# Side-chain edits in a minibinder against a YceI-like domain

A tyrosine on a β-strand marked the binding site on this target, a bacterial lipid/polyisoprenoid-binding YceI-like domain-containing protein. Beside it lay a patch of leucine, glycine and valine, with polar and charged residues on the surrounding strands and loops.

Target sequence: MKKAFITLPLVACMVFFTACKSDNKNQTNAKEAEAVSQMSAEAIKYKINADQSTIDWKGSKPTGTHTGTISIESGVVTIKDGVIESGNFLIDMNSINVTDLKAGEGKENLEAHLKGTAEGKEDHFFNVQEHPTAYFEVTSSQEKEGKTILSGNLTIKDIKKNVSFPVSITEDAEAITLTSESFTIDRTQWNVNYGSKSVFDDLGDKFVNDEIELVVTVKGNKA

Starting design, a helical minibinder of 64 residues: SDDAESARLMDLIIKGMRFVPRELRDDVFEFYAAGDTEGLREIYAIVRRNHTAFALRNGLPPPQ

Here is the predicted structure of the unmutated complex.
């Protein structure tokens, strides 16, 4: 009946937790929206292939994580001399998909909560009935310390903020692949506040972390 | 300028994307990338009509 937990796995668990939780060096700070530059006529246009593009997300709380995907519905990216010159990406918020839970085992409940389709919980997270799309528009692309840093205005729930994150670009004659490194955003900058300790004072251990971890994969075909 | 008008139209179309027919959503980005302000105006006219129709069906005020 009894399990003896007298061993020192607690020390190992504490070290493991701190190493896993705190080391995403690509944390982005949301800034005021920036102007979009005019596109060059010489740039090569690539239309987004929605079936091959995705946003992978991870949300967390002290007791665990959830993972999932969001679809990129449409967009165009332009490349000049191997450099992103512009990009416009339509994100389908109705496509929020939880991947770490099985159907009938909490998946539908978490998806409904994130989308705000559960009655009385519409604005806890993304309220997709009122805000069915998010949008990203590139404002600049810069080389920094041997990495390409993509900056753009991210609109979620009608709030537009500029974010920056590292990307890699693979271009061939017919297609591109754009892949971000893992980066985080602070959801409270877009008024996504449920369970936030930075917004609410008395949550104790019932909070949801403000950081959402993202990895973006975009595939496009020459238009 | 046409660039400023295209940016304004793009913002309006994105906010009203639910009223853009799905088969035209790629055209929004194509027109914007090409600097085709008239194409964007045509899509925005569709957004306005569909939003107005939605408002009437649901007893809501017409869009601004």
């Amino acid at each position: 009946m009894k399990k003896a937990f007298i061993t020192l796995p607690l020390v190992a668990c504490m070290v493991f937790f701190t190493a896993c939780k705190s080391d995403n060096k690509n944390q982005t700070n949301a800034k005021e929206a920036e102007a979009v530059s005019q596109m060059s006529a010489e740039a090569i246009k690539y239309k987004i292939n929605a079936d091959q593009s995705t946003i992978d997300w991870k949300g967390s709380k002290p007791t665990g994580t959830h993972t999932g995907t969001i679809s990129i519905e449409s967009g165009v990216v332009t490349i000049k001399d191997g450099v992103i010159e512009s990009g416009n990406f339509l994100i389908d918020m109705n496509s929020i998909n939880v991947t770490d839970l099985k159907a009938g085992e909490g998946k539908e409940n978490l998806e409904a909560h994130l989308k705000g389709t559960a009655e009385g919980k519409e604005d806890h997270f993304f309220n997709v009935q009122e805000h069915p799309t998010a949008y990203f528009e590139v404002t600049s692309s810069q080389e920094k310390e041997g990495k390409t840093i993509l900056s753009g205005n991210l609109t979620i729930k009608d709030i537009k903020k500029n974010v920056s994150f590292p990307v890699s670009i693979t271009e061939d004659a017919e297609a591109i692949t754009l892949t971000s490194e893992s980066f985080t955003i602070d959801r409270t900058q877009w008024n996504v506040n449920y369970g936030s300790k930075s917004v609410f004072d008395d949550l104790g251990d019932k909070f949801v972390n403000d950081e959402i971890e993202l990895v973006v994969t975009v595939k496009g075909n020459k238009a | 300028s046409d660039d400023a008008e295209s940016a304004r139209l793009m913002d309006l179309i994105i906010k009203g994307m639910r009223f853009v027919p799905r088969e035209l959503r790629d055209d929004v980005f194509e027109f914007y990338a090409a600097g085709d302000t008239e194409g964007l105006r045509e899509i925005y006219a569709i957004v306005r009509r569909n939003h107005t129709a939605f408002a009437l069906r649901n007893g809501l005020p017409p869009p601004q």

In the starting design, Met10 and Ile14 of binder helix 1 rested against that tyrosine, target Tyr135. Helix 2 placed Phe29 over target Gly75, Val76 and Leu90, while its Arg22 and Arg25 formed salt bridges with target Glu73.

All structures were computer models, and the effects on binding were predicted from them rather than measured. Each trial was built on and compared with the working design, the best variant up to that point. Residues belong to the binder unless marked as the target's.

## Trial 1: D3P/S6D

After D3P/S6D, the binder was predicted to hold the target about as tightly as the working design did. Near the start of helix 1, Asp3 had hydrogen-bonded to target Gln38. Proline kept the contact but could not make the bond, which suggested that the bond mattered little. Position 6 had no lasting contact as either residue. Neither edit was kept.

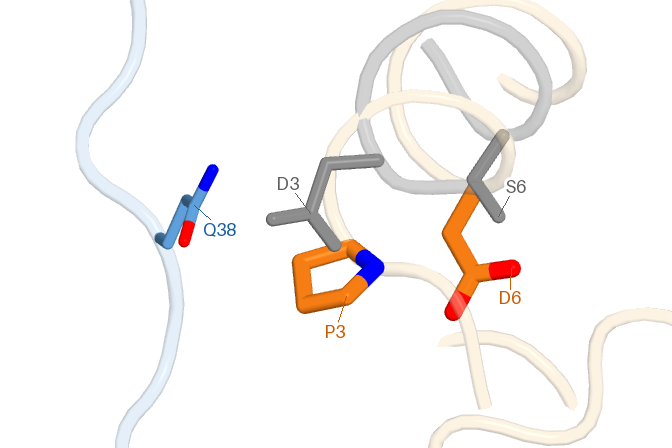
D3P/S6D beside target Gln38, with old side chains in gray, new ones in orange and the target residue in blue. Each close-up shows one of several predicted models, with close polar atoms joined by dashes; a bond that most other predictions lack is treated as absent in the text.

## Trial 2: D3A/A34T

The computed binding of the D3A/A34T variant was on par with that of the working design. Ala3 let go of target Gln38 altogether, and Thr34 in helix 2 lost the glancing contact that alanine had made with target Lys45. Both contacts appeared dispensable, and the working design stayed as it was.

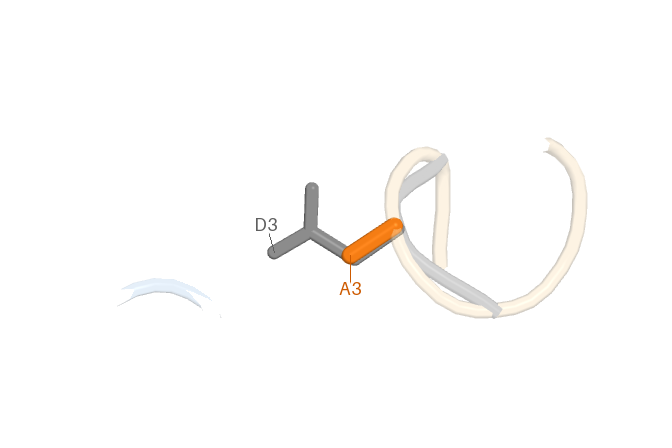
D3A, with the old binder laid onto the new pose and no target residue near enough to draw.

## Trial 3: M17L/F29Y

The M17L/F29Y change greatly decreased the binder's predicted affinity and was dropped. Met17 had lain against target Leu90 and Thr133, and Phe29 had covered the middle of the site. The variant could not be placed reliably, so its contacts were unknown. Branched leucine may have fitted less well than flexible methionine, or the tyrosine hydroxyl may have lacked room against the strands.

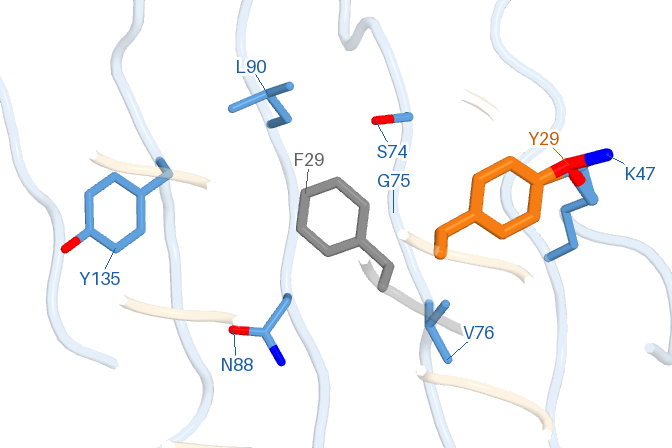
F29Y among target Ser74, Gly75, Val76, Asn88, Leu90 and Tyr135.

## Trial 4: R18F/R25Q

For R18F/R25Q, the predicted verdict was a severely impaired binder, and the edits were discarded. Arg18 in helix 1 had only grazed target Gln129 and Pro132, whereas Arg25 had paired with target Glu73 and leaned on target Leu90. Neutral glutamine could not preserve that salt bridge, but with two edits and no dependable model of the complex, the cause remained open.

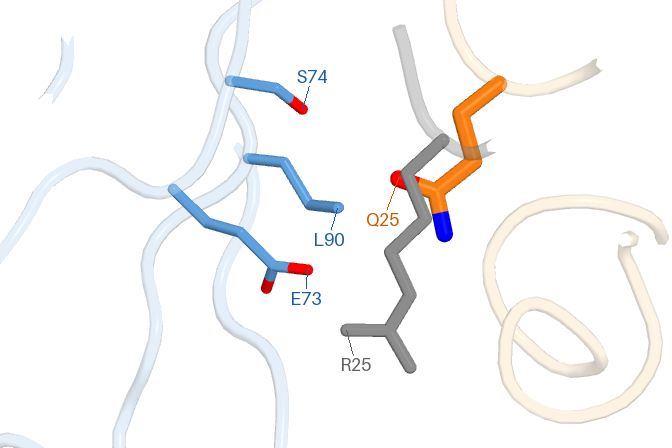
R25Q with target Glu73, Ser74 and Leu90.

## Trial 5: F29W/A33D

After F29W/A33D, the binder was expected to grip the target far more loosely than the working design did. Tryptophan enlarged the central ring. One helical turn away, aspartate put a charge where Ala33 had brushed target Met39, Lys45 and Val76. Crowding and the cost of burying a carboxylate were both plausible causes, although the binding geometry was too uncertain to show either. Both edits were set aside.

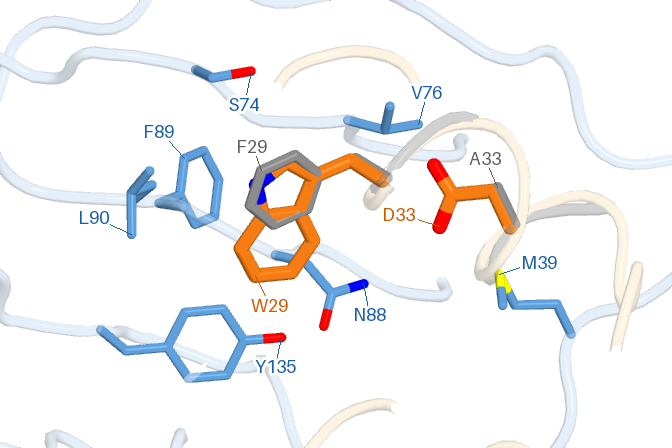
F29W/A33D laid onto the earlier design's pose, near target Met39, Val76, Asn88, Leu90 and Tyr135.

## Trial 6: D3E/I14V

The D3E/I14V variant was modelled as binding about as well as the working design, and it was not adopted. Glu3 barely reached target Gln38, again suggesting that position 3 contributed little. Val14, one carbon smaller than isoleucine but still branched and nonpolar, stayed against target Tyr135.

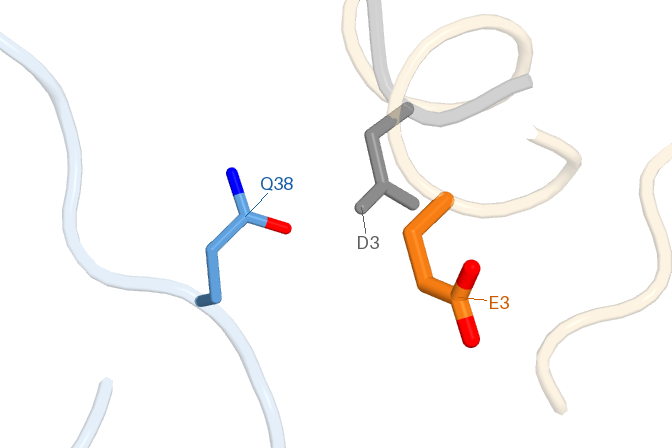
D3E next to target Gln38.

## Trial 7: R25H/R57A

The R25H/R57A change increased predicted affinity, and this variant became the working design. His25 gave up arginine's salt bridge but sat against target Glu73 and Leu90 and hydrogen-bonded to target Ser74, which Asp26 released. Elsewhere, Arg18 settled onto target Pro132, Glu30 paired with target Lys45, and Tyr32 left target Met39.

A compact polar ring may have suited this border between polar and nonpolar surface. Position 57 in helix 3 made no persistent contact before or after, so His25 was the likelier contributor, but it was not tested alone.

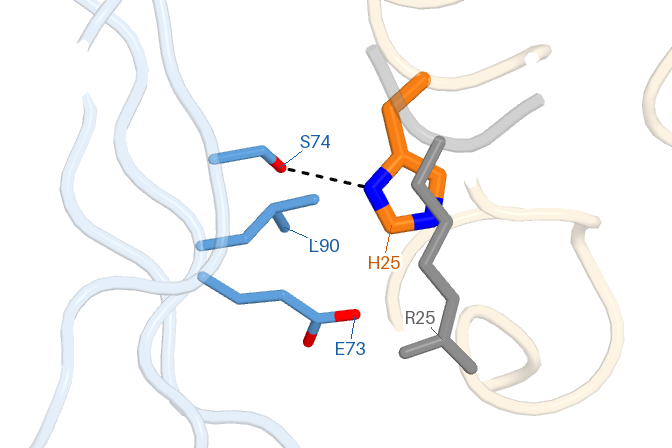
R25H against target Glu73, Ser74 and Leu90.

## Trial 8: R18Y/H25G

The prediction for R18Y/H25G was an impaired binder, so neither edit was retained. Glycine removed the ring that had met target Glu73, Ser74 and Leu90, and it may also have loosened helix 2. Tyrosine replaced the arginine resting on target Pro132. No trustworthy pose emerged to help separate these effects.

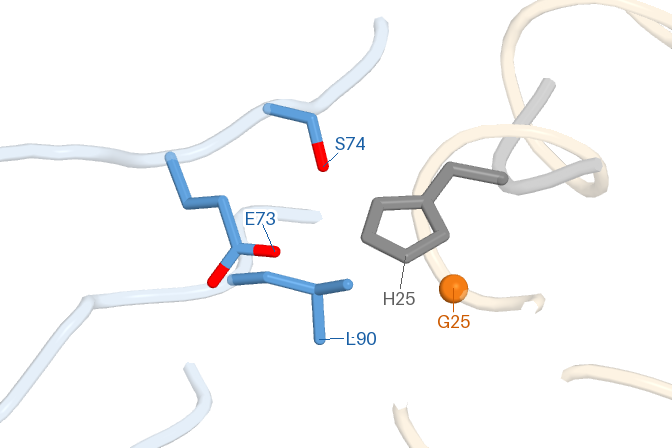
H25G opposite target Glu73, Ser74 and Leu90.

## Trial 9: D3P/A33L

After D3P/A33L, the binder was predicted to hold on more tightly than the working design did, and both edits were carried forward. Ala33 had touched target Met39, while the longer leucine reached target Val76. His25 moved its hydrogen bond from target Ser74 to target Glu73, and Asp26 regained its bond to that serine.

Pro3 had no stable contact and had brought no evident benefit in trial 1. Nonpolar packing by Leu33 was therefore the more probable explanation, though it was not isolated.

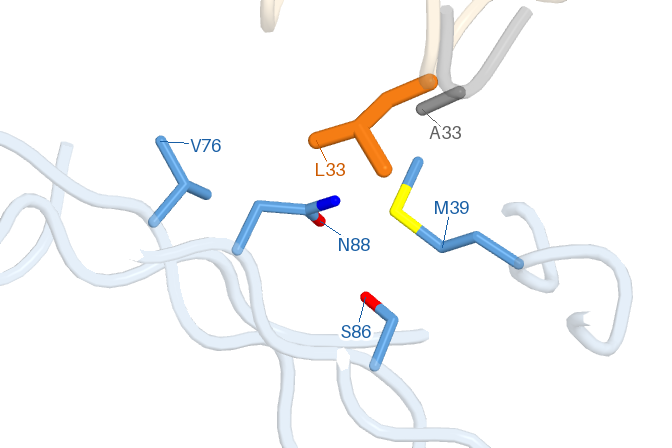
A33L with target Met39, Val76, Ser86 and Asn88.

## Trial 10: L33T/A53E

Computed binding for L33T/A53E was weaker than that of the working design, which was retained. Thr33 touched target Met39 and Val76 and hydrogen-bonded to target Lys45. However, the bonds from Asp26 to target Ser74 and from Tyr32 to target Glu137 disappeared, and Asp11 came near the like charge of that glutamate. Position 53 in helix 3 stayed out of the interface. The new hydrogen bond apparently did not make up for losing leucine and disturbing the neighbouring contacts.

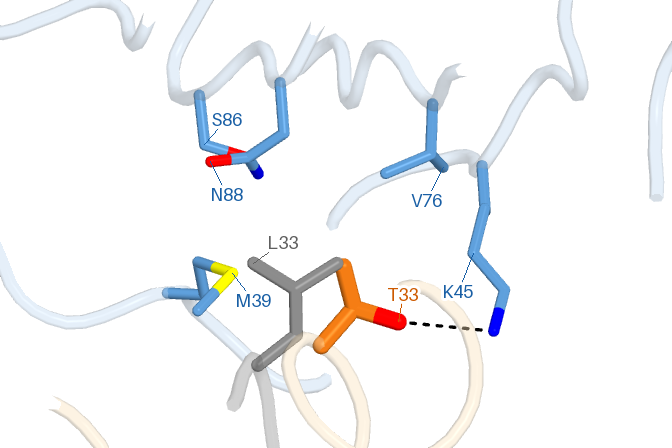
L33T near target Met39, Lys45 and Val76.

## Trial 11: M10F/R18I

Within helix 1, the M10F/R18I change sharply lowered predicted affinity and was rejected. Phe10 still met target Tyr135 and Ile18 still met target Pro132, but arginine's hydrogen bond to the backbone of target Gln129 was gone. Met17 also left target Thr133, and His25 lost its bond to target Glu73 and its contact with target Leu90. Either the rigid ring or the missing hydrogen-bond donor could have shifted the binder.

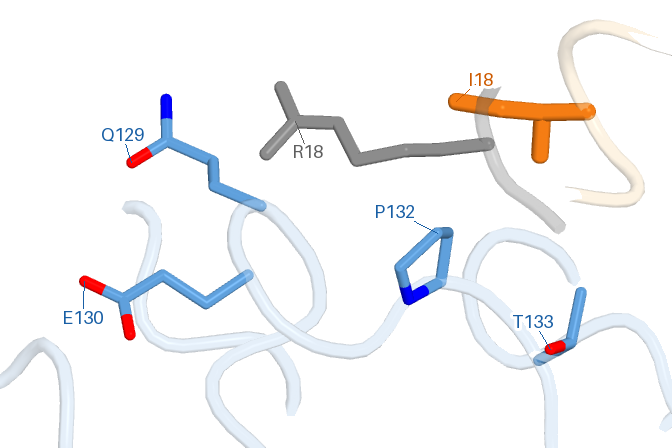
R18I beside target Gln129, Glu130, Pro132 and Thr133.

## Trial 12: F29V

For F29V, the predicted verdict was a greatly improved binder, which became the working design. Phenylalanine had spread across target Ser74, Gly75, Asn88, Phe89, Leu90 and Tyr135. Valine covered a tighter patch of target Ser74, Gly75, Val76 and Leu90. Leu33 now also reached target Met39, Lys45 and Thr78, while Tyr32 parted from target Glu137.

As the only edit, F29V accounted for the gain. The smaller side chain probably let helix 2 sit better against the strands, so the ring's broad footprint had been a poor guide to its value.

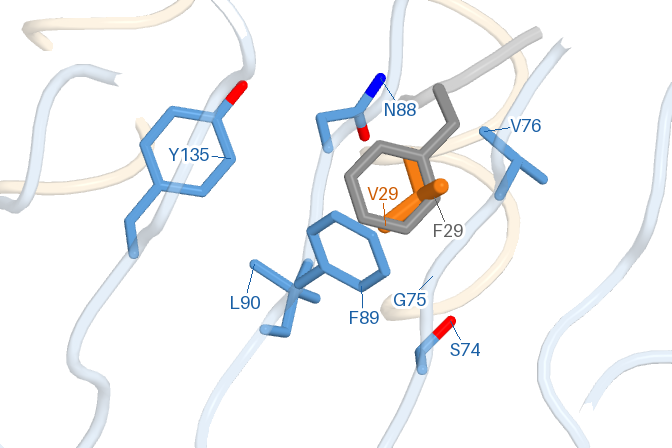
F29V over target Ser74, Gly75, Val76, Asn88, Phe89, Leu90 and Tyr135.

## Trial 13: R22Y/V29W

After R22Y/V29W, the modelled hold on the target was looser than that of the working design, and the edits were dropped. Arg22 had by now only skimmed target Glu73, whereas tyrosine lay against it and bonded to its backbone. Trp29 extended valine's footprint to target Asn88 and Tyr135. Yet Met10, Lys15 and Met17 lost their packing against target Tyr135, Asp158 and Thr133, respectively. Added bulk on helix 2 may have levered helix 1 away.

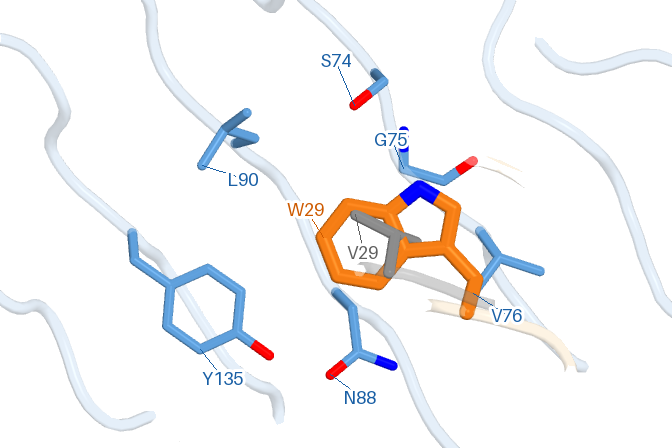
V29W among target Ser74, Gly75, Val76, Asn88, Leu90 and Tyr135.

## Trial 14: I14K

The I14K variant's predicted binding was far weaker than that of the working design, so isoleucine stayed. Lysine preserved the contact with target Tyr135 and formed a salt bridge with target Glu137, but it also came close to target Lys160. Repulsion and the cost of partly burying a charge probably outweighed the bridge. That reading fitted the tolerance of nonpolar valine in trial 6.

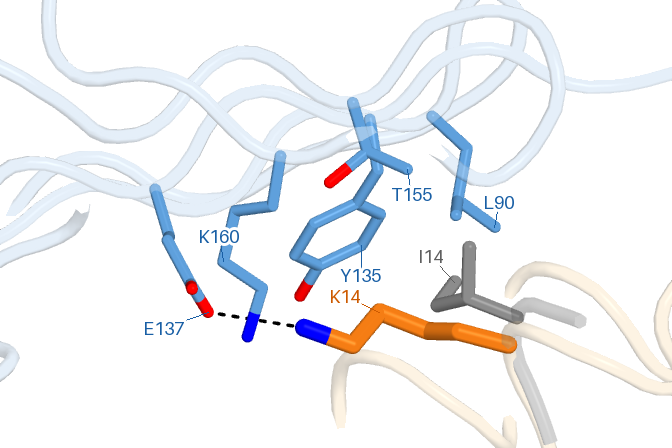
I14K with target Tyr135, Glu137 and Lys160.

## Trial 15: D26W/V29H

The D26W/V29H change decreased computed affinity and was not kept. Trp26 lay against target Lys47 and Val76 but gave up aspartate's salt bridge to that lysine and its hydrogen bond to target Ser74. His29 bonded to target Ser74 and Asn88 while losing valine's contact with target Val76. The lost charge pair, the return of a ring to position 29, or both could have been responsible.

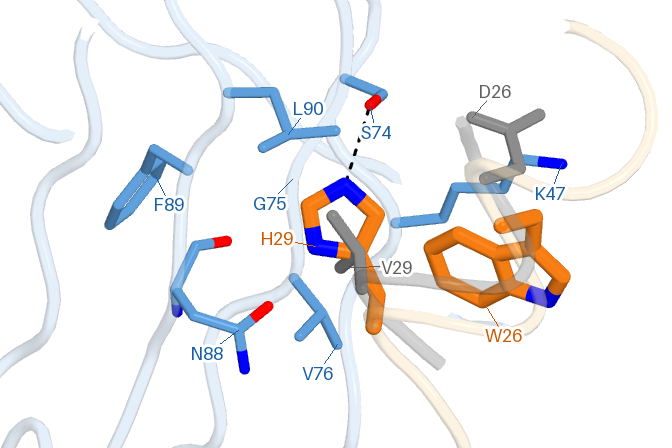
D26W/V29H near target Lys47, Ser74, Val76, Asn88 and Leu90.

## The final design and what the target wants

The best design came from trial 12 and carried D3P/R25H/F29V/A33L/R57A. It was predicted to bind far better than the start, and its interface was modelled with confidence.

Final sequence: SDPAESARLMDLIIKGMRFVPRELHDDVVEFYLAGDTEGLREIYAIVRRNHTAFALANGLPPPQ

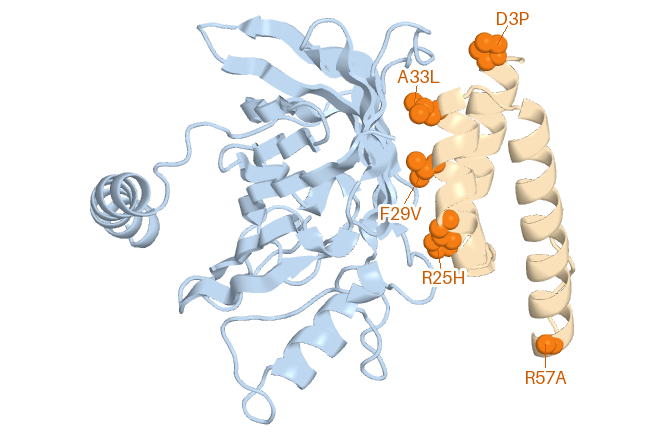
The whole final complex, with the target pale blue, the binder pale orange and side chains that differ from the start as orange spheres.

On helix 2, the predictions favored a small, branched nonpolar residue at position 29, over target Gly75, Val76 and Leu90, with a larger one such as leucine at 33. Polar contacts bordered this pair: His25 with target Glu73, Asp26 with target Lys47 and Ser74, and Glu30 with target Lys45.

On helix 1, they favored nonpolar, nonaromatic side chains, with Met10 and Ile14 against target Tyr135 and Met17 against target Leu90 and Thr133. Asp11 and Lys15 paired with target Lys160 and Asp158, respectively, and Arg18 bonded to the backbone of target Gln129.

The clearest things to avoid, each shown by a single edit, were phenylalanine at 29 and lysine at 14. Variants with other rings at 29, polar residues at 33 or replacements for Arg18 or Asp26 were also predicted to bind worse, though each carried a second edit. Overall, the predictions favored side chains that let both helices sit against the target together, even over ones that made extra contacts of their own.